Mutating an antibody Fv against an HPt domain

The target is an HPt domain-containing protein from Sphingomonadaceae, possibly just one domain of it. Its binding site is mostly helical, with nonpolar and charged side chains. All structures and binding outcomes here are computed predictions, not measurements.

Target sequence: MSGPDQKMEMLRERFHRRAASDRAEMVVALRQGDLPQLLRLAHGLAGIAAIFGYREVSVRASALEDGIERELDGTALADLGGALIAALDEVGGSSCDRRT

Starting Fv: VH: EVQLQESGPSLVKPSQTLSLTCSVTGDSIADDLTSWIRKFPGNKLEYMGYIGARGRTKYHPSLKSRISITRDTSKNQHYLQLSSVTTEDTATYYCANRDMPYWGEGTLVTVSA VL: DIVLTQSPATLSVTPGDSVSLSCRASQSIDWELHWYQQKSHESPRLLIKYAFDSESGIPSRFSGSGSGTDFTLSINSVETEDFGMYFCQQDSIRNRTFGGGTKLEIK

Predicted starting complex, target first:
């Protein structure tokens, strides 16, 4: 395996672990109404997710970021957050613990 | 391909408002986000802020009290206003698109009495 | 604000040399580091986004690496058109900042 291919695979695996952690933090932040935390999580995902082929994550993260900045109501933000969480479930597969 | 061009006065007096226009060709600004950046003498770059596709703005905290970015989608233009300028605002001002792969040519604005 | 410190301030090299330009962030920014080139009398040009991802049309001699706080732009076999300023830029907390730049000049 060439060095560039191995390096990209390692970065993708790191992204998968980050996405799982971000998903968990986002669930908590939505429950608590922690808009600053939601904004930080959405902003980080919006930029990097598409690089690893997760365009839906990037699109949903951008939508949540915009909704927070536009001060949408809590119902609308919960819907946007739920859509992003659903997109994060597709990162690395549909099950979060099939791998040890 | 998107092209951007800055325009406005090259000389502004202290305490006045600096006003610049960014004209965009190749795409409609209704579908994209435009940023303003300036380069000071000595090659220091500063990100000033942006206006998004829906008109949402975000400004660098150090400029928030003095900056306004607006747009006119019918003219495909964005506008920068910076109030209460001092000589420290002398810089080359650029507009750029959302991810900053495309920048305008830049326009030098000198603030001098 | 996150401070980006670029070093060295100036690199003097002969065409054909390989060089590395450093950008160090005052706190972790993950992959949120981008590299720009600005040649004399030109606007900045995006080279590398997200520390490692080359922008379309950028020659393969340019590459980026790093994450967290320490980032490197590498130019393998410098060509005469490569001389100019190089800036790093970050966007990890939505307050974009730039490094002070490295001037790449002919020896």
């Amino acid at each position: 395996m060439s060095g560039p291919d191995q390096k990209m695979e390692m970065l993708r695996e790191r992204f998968h672990r980050r996405a799982a952690s971000d998903r968990a933090e986002m669930v908590v932040a939505l429950r608590q109404g922690d808009l600053p935390q939601l904004l930080r999580l959405a902003h980080g995902l919006a930029g990097i997710a598409a690089i690893f082929g997760y365009r839906e994550v990037s699109v949903r993260a951008s939508a949540l970021e915009d909704g927070i900045e536009r001060e949408l109501d809590g119902t609308a933000l919960a819907d946007l957050g739920g859509a992003l969480i659903a997109a994060l479930d597709e990162v690395g597969g549909s099950s979060c613990d099939r791998r040890t | 391909e998107v092209q951007l061009q800055e325009s406005g006065p090259s000389l502004v007096k202290p305490s006045q408002t600096l006003s610049l226009t960014c004209s965009v060709t190749g795409d409609s600004i209704a579908d994209d986000l435009t940023s303003w950046i300036r380069k000071f003498p000595g090659n220091k770059l500063e990100y000033m802020g942006y206006i998004g596709a829906r008109g949402r703005t975000k400004y660098h905290p150090s400029l928030k009290s003095r900056i306004s970015i607006t747009r006119d989608t019918s003219k495909n233009q964005h506008y920068l206003q910076l109030s209460s300028v001092t000589t420290e605002d002398t810089a080359t001002y650029y507009c750029a698109n959302r991810d900053m792969p495309y920048w305008g040519e830049g326009t030098l604005v000198t603030v001098s009495a | 604000d996150i401070v980006l410190t670029q070093s060295p301030a100036t690199l003097s090299v002969t065409p054909g040399d390989s060089v590395s330009l450093s950008c160090r962030a005052s706190q972790s920014i993950d992959w949120e580091l981008h590299w720009y080139q600005q040649k004399s009398h030109e606007s900045p040009r995006l080279l590398i986004k997200y520390a490692f991802d080359s922008e379309s049309g950028i020659p393969s001699r340019f590459s980026g690496s790093g994450s967290g706080t320490d980032f490197t732009l590498s130019i393998n076999s410098v060509e005469t058109e490569d001389f100019g300023m190089y800036f790093c830029q970050q966007d990890s907390i939505r307050n974009r900042t730039f490094g002070g730049g490295t001037k790449l000049e002919i020896k």

Numbering is sequential along each chain. Each variant is compared with the baseline, the best design so far.

Is the Fv predicted to bind worse after light-chain p.Asp91Ala? This CDR-L3 aspartate hydrogen-bonds through its backbone to target His43.

Result: Yes, predicted binding is worse, and the baseline stands. No reliable pose emerges. Alanine keeps the backbone, so that bond does not explain the decline.

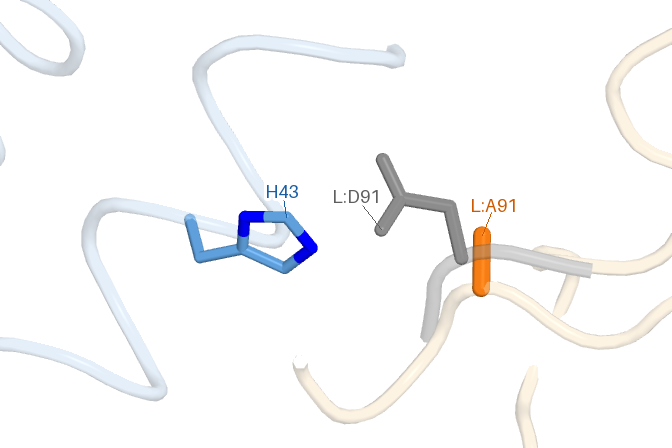
Light-chain p.Asp91Ala near target His43, with the old side chain gray, the new orange and the target blue. The close-ups each come from a single predicted structure, whose polar contacts are dashed; a bond that most other predictions lack is treated as absent in the text.

Do heavy-chain p.Arg54Lys and p.Arg56Leu with light-chain p.Asp53Arg weaken or strengthen predicted binding? In CDR-H2, Arg54 pairs with target Asp66 beside target Arg70, and Arg56 touches target Glu69. CDR-L2 Asp53 meets target Ile51.

Result: They are predicted to weaken it greatly and are dropped. The pose is uncertain, and no single mutation can be blamed.

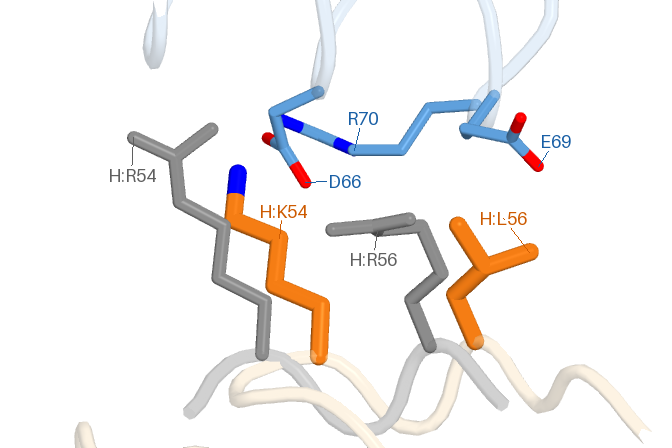
Heavy-chain p.Arg54Lys and p.Arg56Leu overlaid on the baseline pose, with target Asp66, Glu69 and Arg70.

Is modelled binding tighter or looser after light-chain p.Asn95Pro? This CDR-L3 asparagine has no lasting target contact.

Result: Much looser as modelled, without a dependable pose, so asparagine stays. Proline restricts the backbone and may distort the loop.

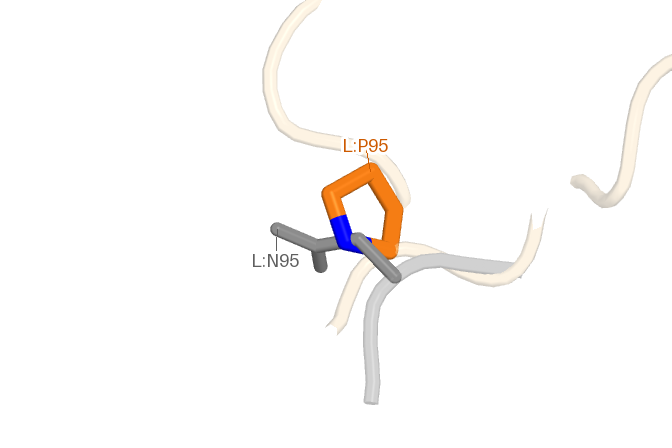
Light-chain p.Asn95Pro overlaid on the baseline pose, with no target residue close enough to draw.

Does heavy-chain p.Arg54His with light-chain p.Phe52Tyr and p.Asp53Asn enhance predicted binding? Arg54 pairs with target Asp66 and Asp53 touches target Ile51, while CDR-L2 Phe52 nestles against target Met8, Leu11, Ile51 and Phe52.

Result: No, it sharply reduces predicted binding and is discarded. The placement is uncertain. A hydroxyl may suit that nonpolar patch poorly, and histidine is usually uncharged, but neither effect is isolated.

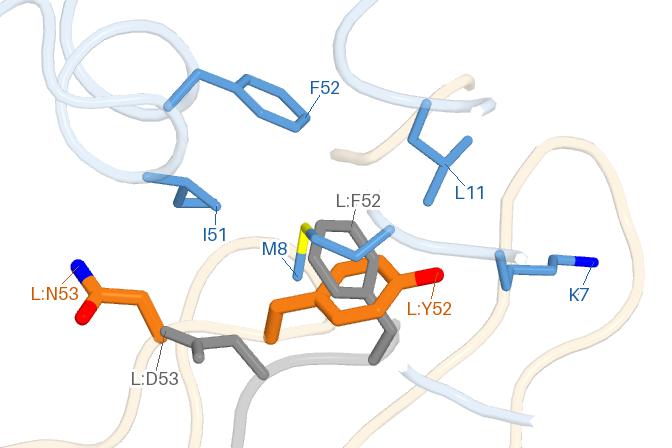
Light-chain p.Phe52Tyr and p.Asp53Asn near target Met8, Leu11, Ile51 and Phe52.

Would light-chain p.Tyr50Val, p.Phe52Leu and p.Asp53Asn be worth keeping for predicted binding? Tyr50 hydrogen-bonds to the backbone of target Gly47 and covers target Ile48 and Ile51; Phe52 and Asp53 also touch that Ile51.

Result: No, computed binding declines steeply, with no trustworthy pose. Removing both rings plausibly leaves the nonpolar patch poorly covered.

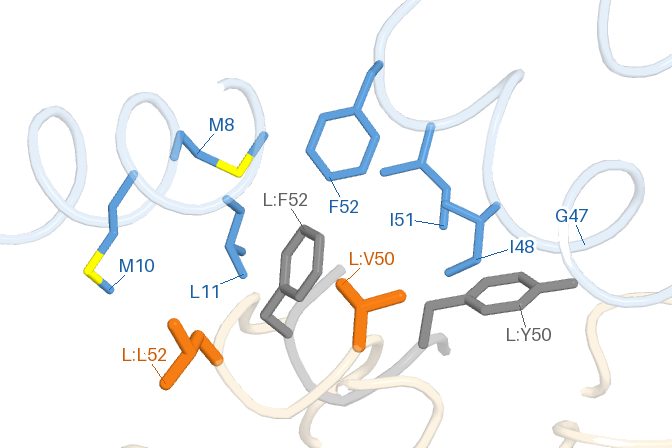
Light-chain p.Tyr50Val and p.Phe52Leu near target Leu11, Gly47, Ile48, Ile51 and Phe52.

Is the Fv predicted to bind worse after heavy-chain p.Gly52Ala with light-chain p.Glu32Ser and p.Arg94Lys? Gly52 has no stable contact, Glu32 grazes target His43 and Gly44, and Arg94 touches target His43 and pairs with target Glu65 and Glu69.

Result: No, it is predicted to bind better and becomes the baseline. None of the new residues holds a steady contact, though heavy-chain Arg56 gains a hydrogen bond to the backbone of target Glu69. With salt bridges lost, the contacts leave the gain largely unexplained.

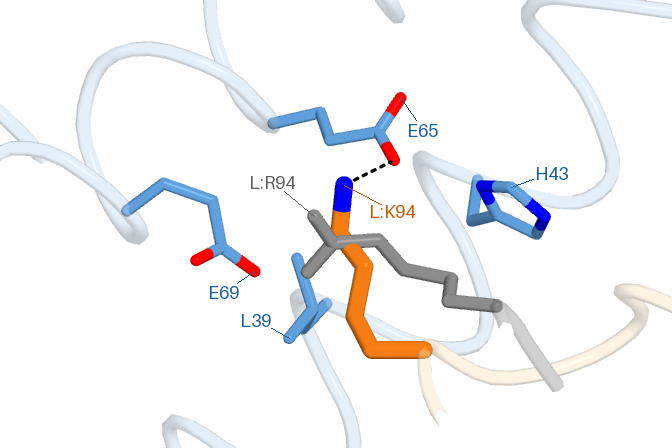
Light-chain p.Arg94Lys near target His43, Glu65 and Glu69.

Does light-chain p.Asp30Pro weaken or strengthen predicted binding? This CDR-L1 aspartate forms a salt bridge with target Arg18.

Result: It severely weakens predicted binding, and aspartate stays. No pose is convincing. Proline removes the charge and constrains the loop; either could matter.

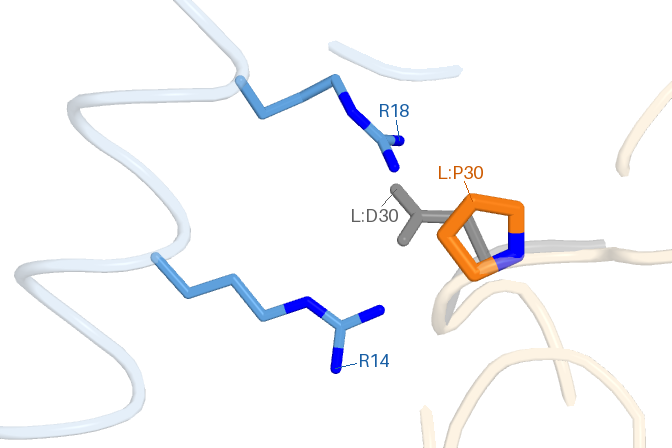
Light-chain p.Asp30Pro overlaid on the baseline pose, with target Arg14 and Arg18.

Is modelled binding tighter or looser after heavy-chain p.Arg56Phe with light-chain p.Trp31Phe and p.Lys94Phe? Arg56 forms a salt bridge and hydrogen bond with target Glu69, Trp31 rests against target Leu11, Arg14, Phe15 and Ile48, and Lys94 has no steady partner.

Result: Far looser as modelled, so the baseline holds. Without a reliable pose, the three effects cannot be separated.

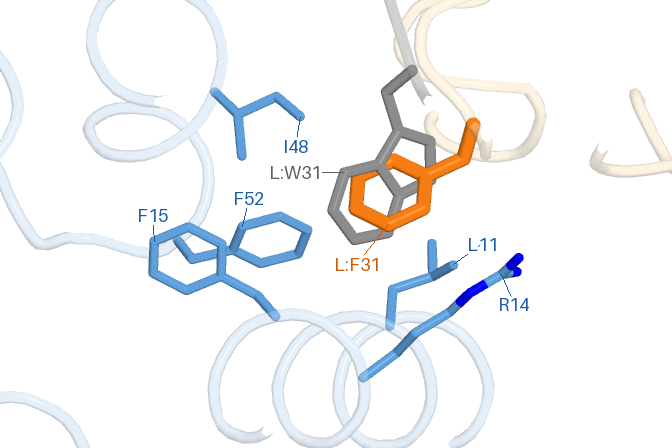
Light-chain p.Trp31Phe near target Leu11, Arg14, Phe15, Ile48 and Phe52.

Does light-chain p.Ala51Glu enhance predicted binding? This CDR-L2 alanine makes no persistent target contact.

Result: Yes, and it is carried forward. Glutamate forms a salt bridge with target Arg14, which loses its hydrogen bond to light-chain Ser67. Trading a neutral partner for a charged one probably explains the gain.

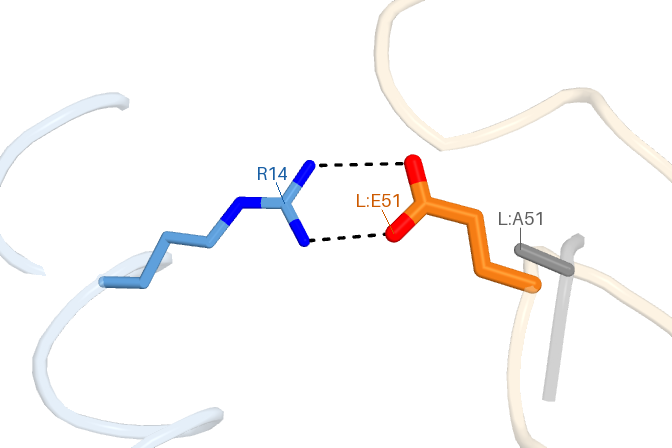
Light-chain p.Ala51Glu near target Arg14.

Would heavy-chain p.Leu33Arg with light-chain p.Trp31Phe and p.Asp53Ala be worth keeping for predicted binding? CDR-H1 Leu33 has no steady contact, Trp31 lies against target Leu11, Arg14, Phe15, Ile48 and Phe52, and Asp53 touches target Ile51.

Result: Yes, computed binding improves, and all three join the baseline. Arg33 pairs with target Glu65 and Glu69, Phe31 keeps the tryptophan's neighbors except Leu11, and Ala53 still meets Ile51. Light-chain Asp91 now hydrogen-bonds to target His43 through its side chain. Added charge pairing and one less acid against a nonpolar surface may both help.

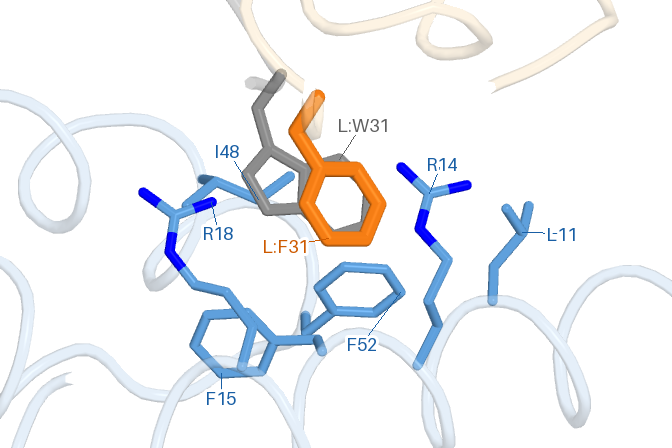
Light-chain p.Trp31Phe near target Arg14, Phe15, Ile48 and Phe52.

Is the Fv predicted to bind worse after light-chain p.Phe31Tyr and p.Asp91Asn? Phe31 touches target Arg14, Phe15, Ile48 and Phe52; Asp91 hydrogen-bonds to target His43.

Result: Yes, predicted binding is far worse, and both are rejected. The pose is unresolved. Burying a hydroxyl or neutralizing the histidine's partner could be responsible.

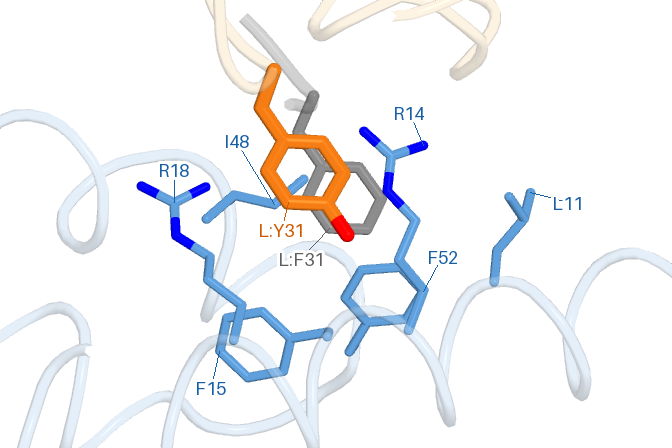
Light-chain p.Phe31Tyr near target Arg14, Phe15, Ile48 and Phe52.

Do heavy-chain p.Arg98Asn and light-chain p.Asp30Glu and p.Glu51Ser weaken or strengthen predicted binding? CDR-H3 Arg98 brushes target Glu65, Asp30 pairs with target Arg14 and Arg18, and Glu51 pairs with the same Arg14.

Result: They are expected to weaken it greatly and are dropped. No dependable pose appears. Removing two charges and lengthening another side chain may upset the pairing.

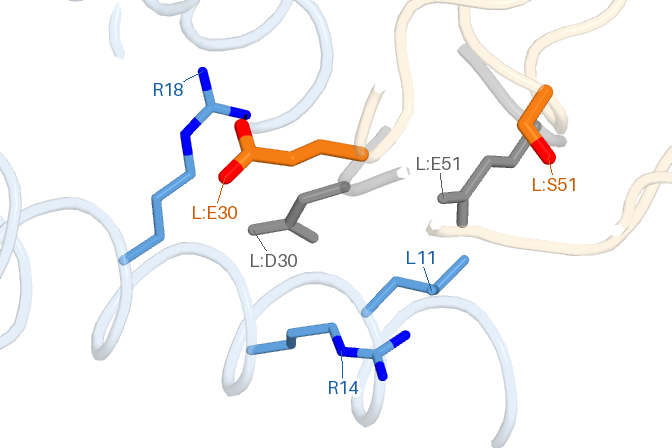
Light-chain p.Asp30Glu and p.Glu51Ser near target Arg14 and Arg18.

Is modelled binding tighter or looser after heavy-chain p.Tyr50Val with light-chain p.Asp30Gln and p.Phe31Tyr? Tyr50 hydrogen-bonds to target Glu69, Asp30 pairs with target Arg14 and Arg18, and Phe31 covers target Arg14, Phe15, Ile48 and Phe52.

Result: Much looser as modelled; the baseline remains. Val50 loses contact. Gln30 touches target Arg18 and hydrogen-bonds to target Asp22, while Tyr31 shifts from target Arg14 and Phe52 toward Arg18. The lost salt bridges and displaced ring are plausible causes.

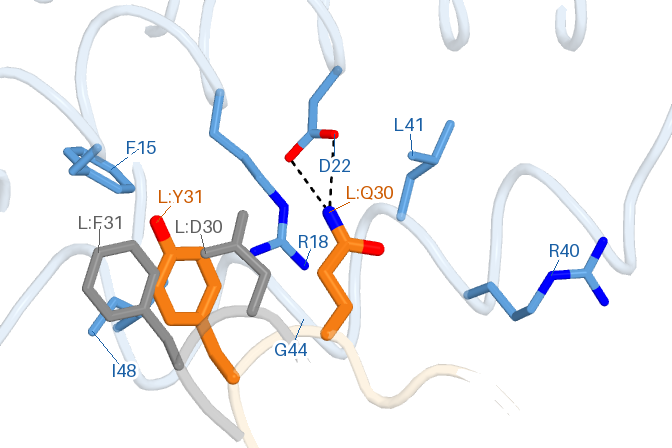
Light-chain p.Phe31Tyr and p.Asp30Gln near target Phe15, Arg18, Asp22 and Ile48.

Does heavy-chain p.Arg56Phe with light-chain p.Ser32Asp enhance predicted binding? Arg56 touches target Glu69 and pairs with target Glu71; Ser32 has no lasting contact.

Result: Yes, and both are adopted. Phe56 lies against target Leu39 and Glu69, and Asp32 forms a salt bridge with target Arg18. Nonpolar contact and charge pairing may each contribute. Both p.Arg56Phe and p.Trp31Phe appeared in an earlier losing variant, suggesting that light-chain p.Lys94Phe or the older background caused that decline.

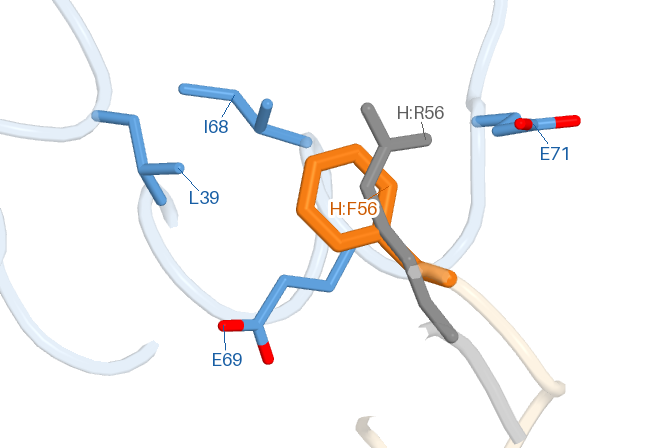
Heavy-chain p.Arg56Phe near target Leu39, Glu69 and Glu71.

Would heavy-chain p.Ala52Val and p.Arg98Lys with light-chain p.Phe52Leu be worth keeping for predicted binding? Ala52 now touches target Glu69, Arg98 hydrogen-bonds to target His43 and pairs with target Glu65 and Glu69, and Phe52 covers target Leu11, Ile51 and Phe52.

Result: No, computed binding falls sharply. Val52 only skims target Glu69, Lys98 loses its partners, and Leu52 meets just target Met8 and Leu11. New light-chain backbone bonds to target Lys7 apparently cannot compensate.

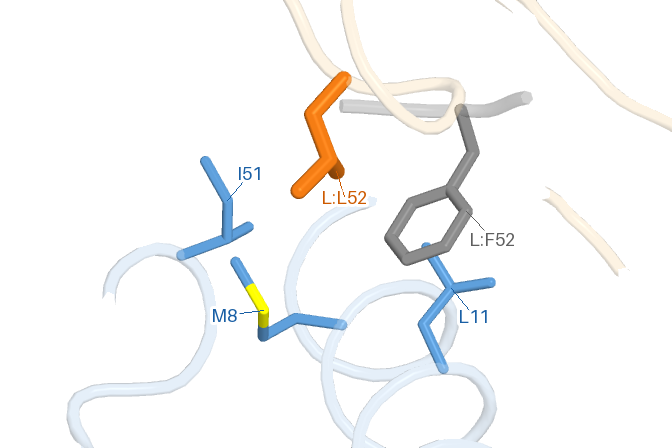
Light-chain p.Phe52Leu near target Met8, Leu11 and Ile51, with the old binder overlaid on the new pose.

Is the Fv predicted to bind worse after heavy-chain p.Ile29Val with light-chain p.Ser92Tyr and p.Ile93Ser? Ile29 has no steady contact, the Ser92 backbone hydrogen-bonds to target Arg40, and Ile93 grazes that arginine.

Result: Yes, predicted binding is far worse, so the baseline stays. The pose is uncertain; tyrosine might crowd CDR-L3, but the contacts do not settle it.

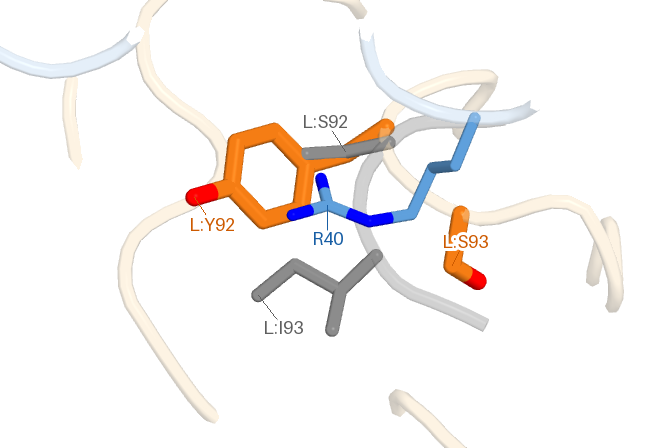
Light-chain p.Ile93Ser and p.Ser92Tyr overlaid on the baseline pose, with target Arg40.

The best design carries heavy-chain p.Leu33Arg, p.Gly52Ala and p.Arg56Phe, with light-chain p.Trp31Phe, p.Glu32Asp (by way of serine), p.Ala51Glu, p.Asp53Ala and p.Arg94Lys. It is predicted to bind far better than the start, with a confidently modelled interface.

Final Fv: VH: EVQLQESGPSLVKPSQTLSLTCSVTGDSIADDRTSWIRKFPGNKLEYMGYIAARGFTKYHPSLKSRISITRDTSKNQHYLQLSSVTTEDTATYYCANRDMPYWGEGTLVTVSA VL: DIVLTQSPATLSVTPGDSVSLSCRASQSIDFDLHWYQQKSHESPRLLIKYEFASESGIPSRFSGSGSGTDFTLSINSVETEDFGMYFCQQDSIKNRTFGGGTKLEIK

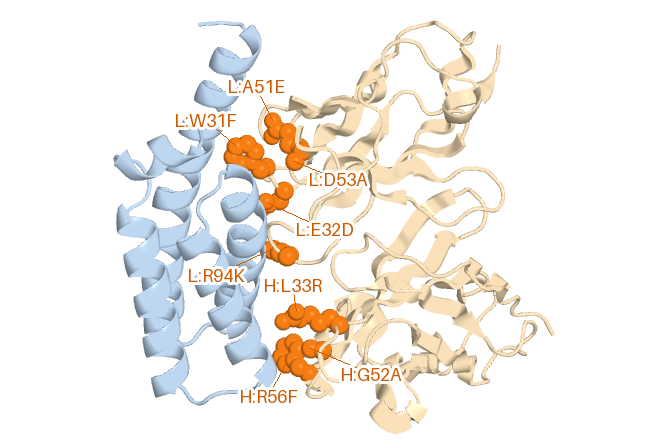
The final complex, target pale blue and binder pale orange, with side chains that differ from the start as orange spheres.

The predictions favor aromatic cover between oppositely charged flanks. Light-chain Phe31, Tyr50 and Phe52, with small Ala53, cover the patch formed by target Leu11, Phe15, Ile48, Ile51 and Phe52. Acids at light-chain 30, 32 and 51 meet target Arg14 and Arg18. Arginines at heavy-chain 33 and 98 meet target Glu65, Asp66 and Glu69, supported by heavy-chain Tyr50 and, against target Leu39, heavy-chain Phe56. Light-chain Asp91 and Arg96 hydrogen-bond to target His43.

The predictions disfavor proline at light-chain 30 or 95 and alanine at light-chain 91. Less certainly, because they were tested only in combinations, they argue against tyrosine at light-chain 31 or 52, replacing the interface rings with aliphatic side chains, and altering heavy-chain Arg54 or Arg98.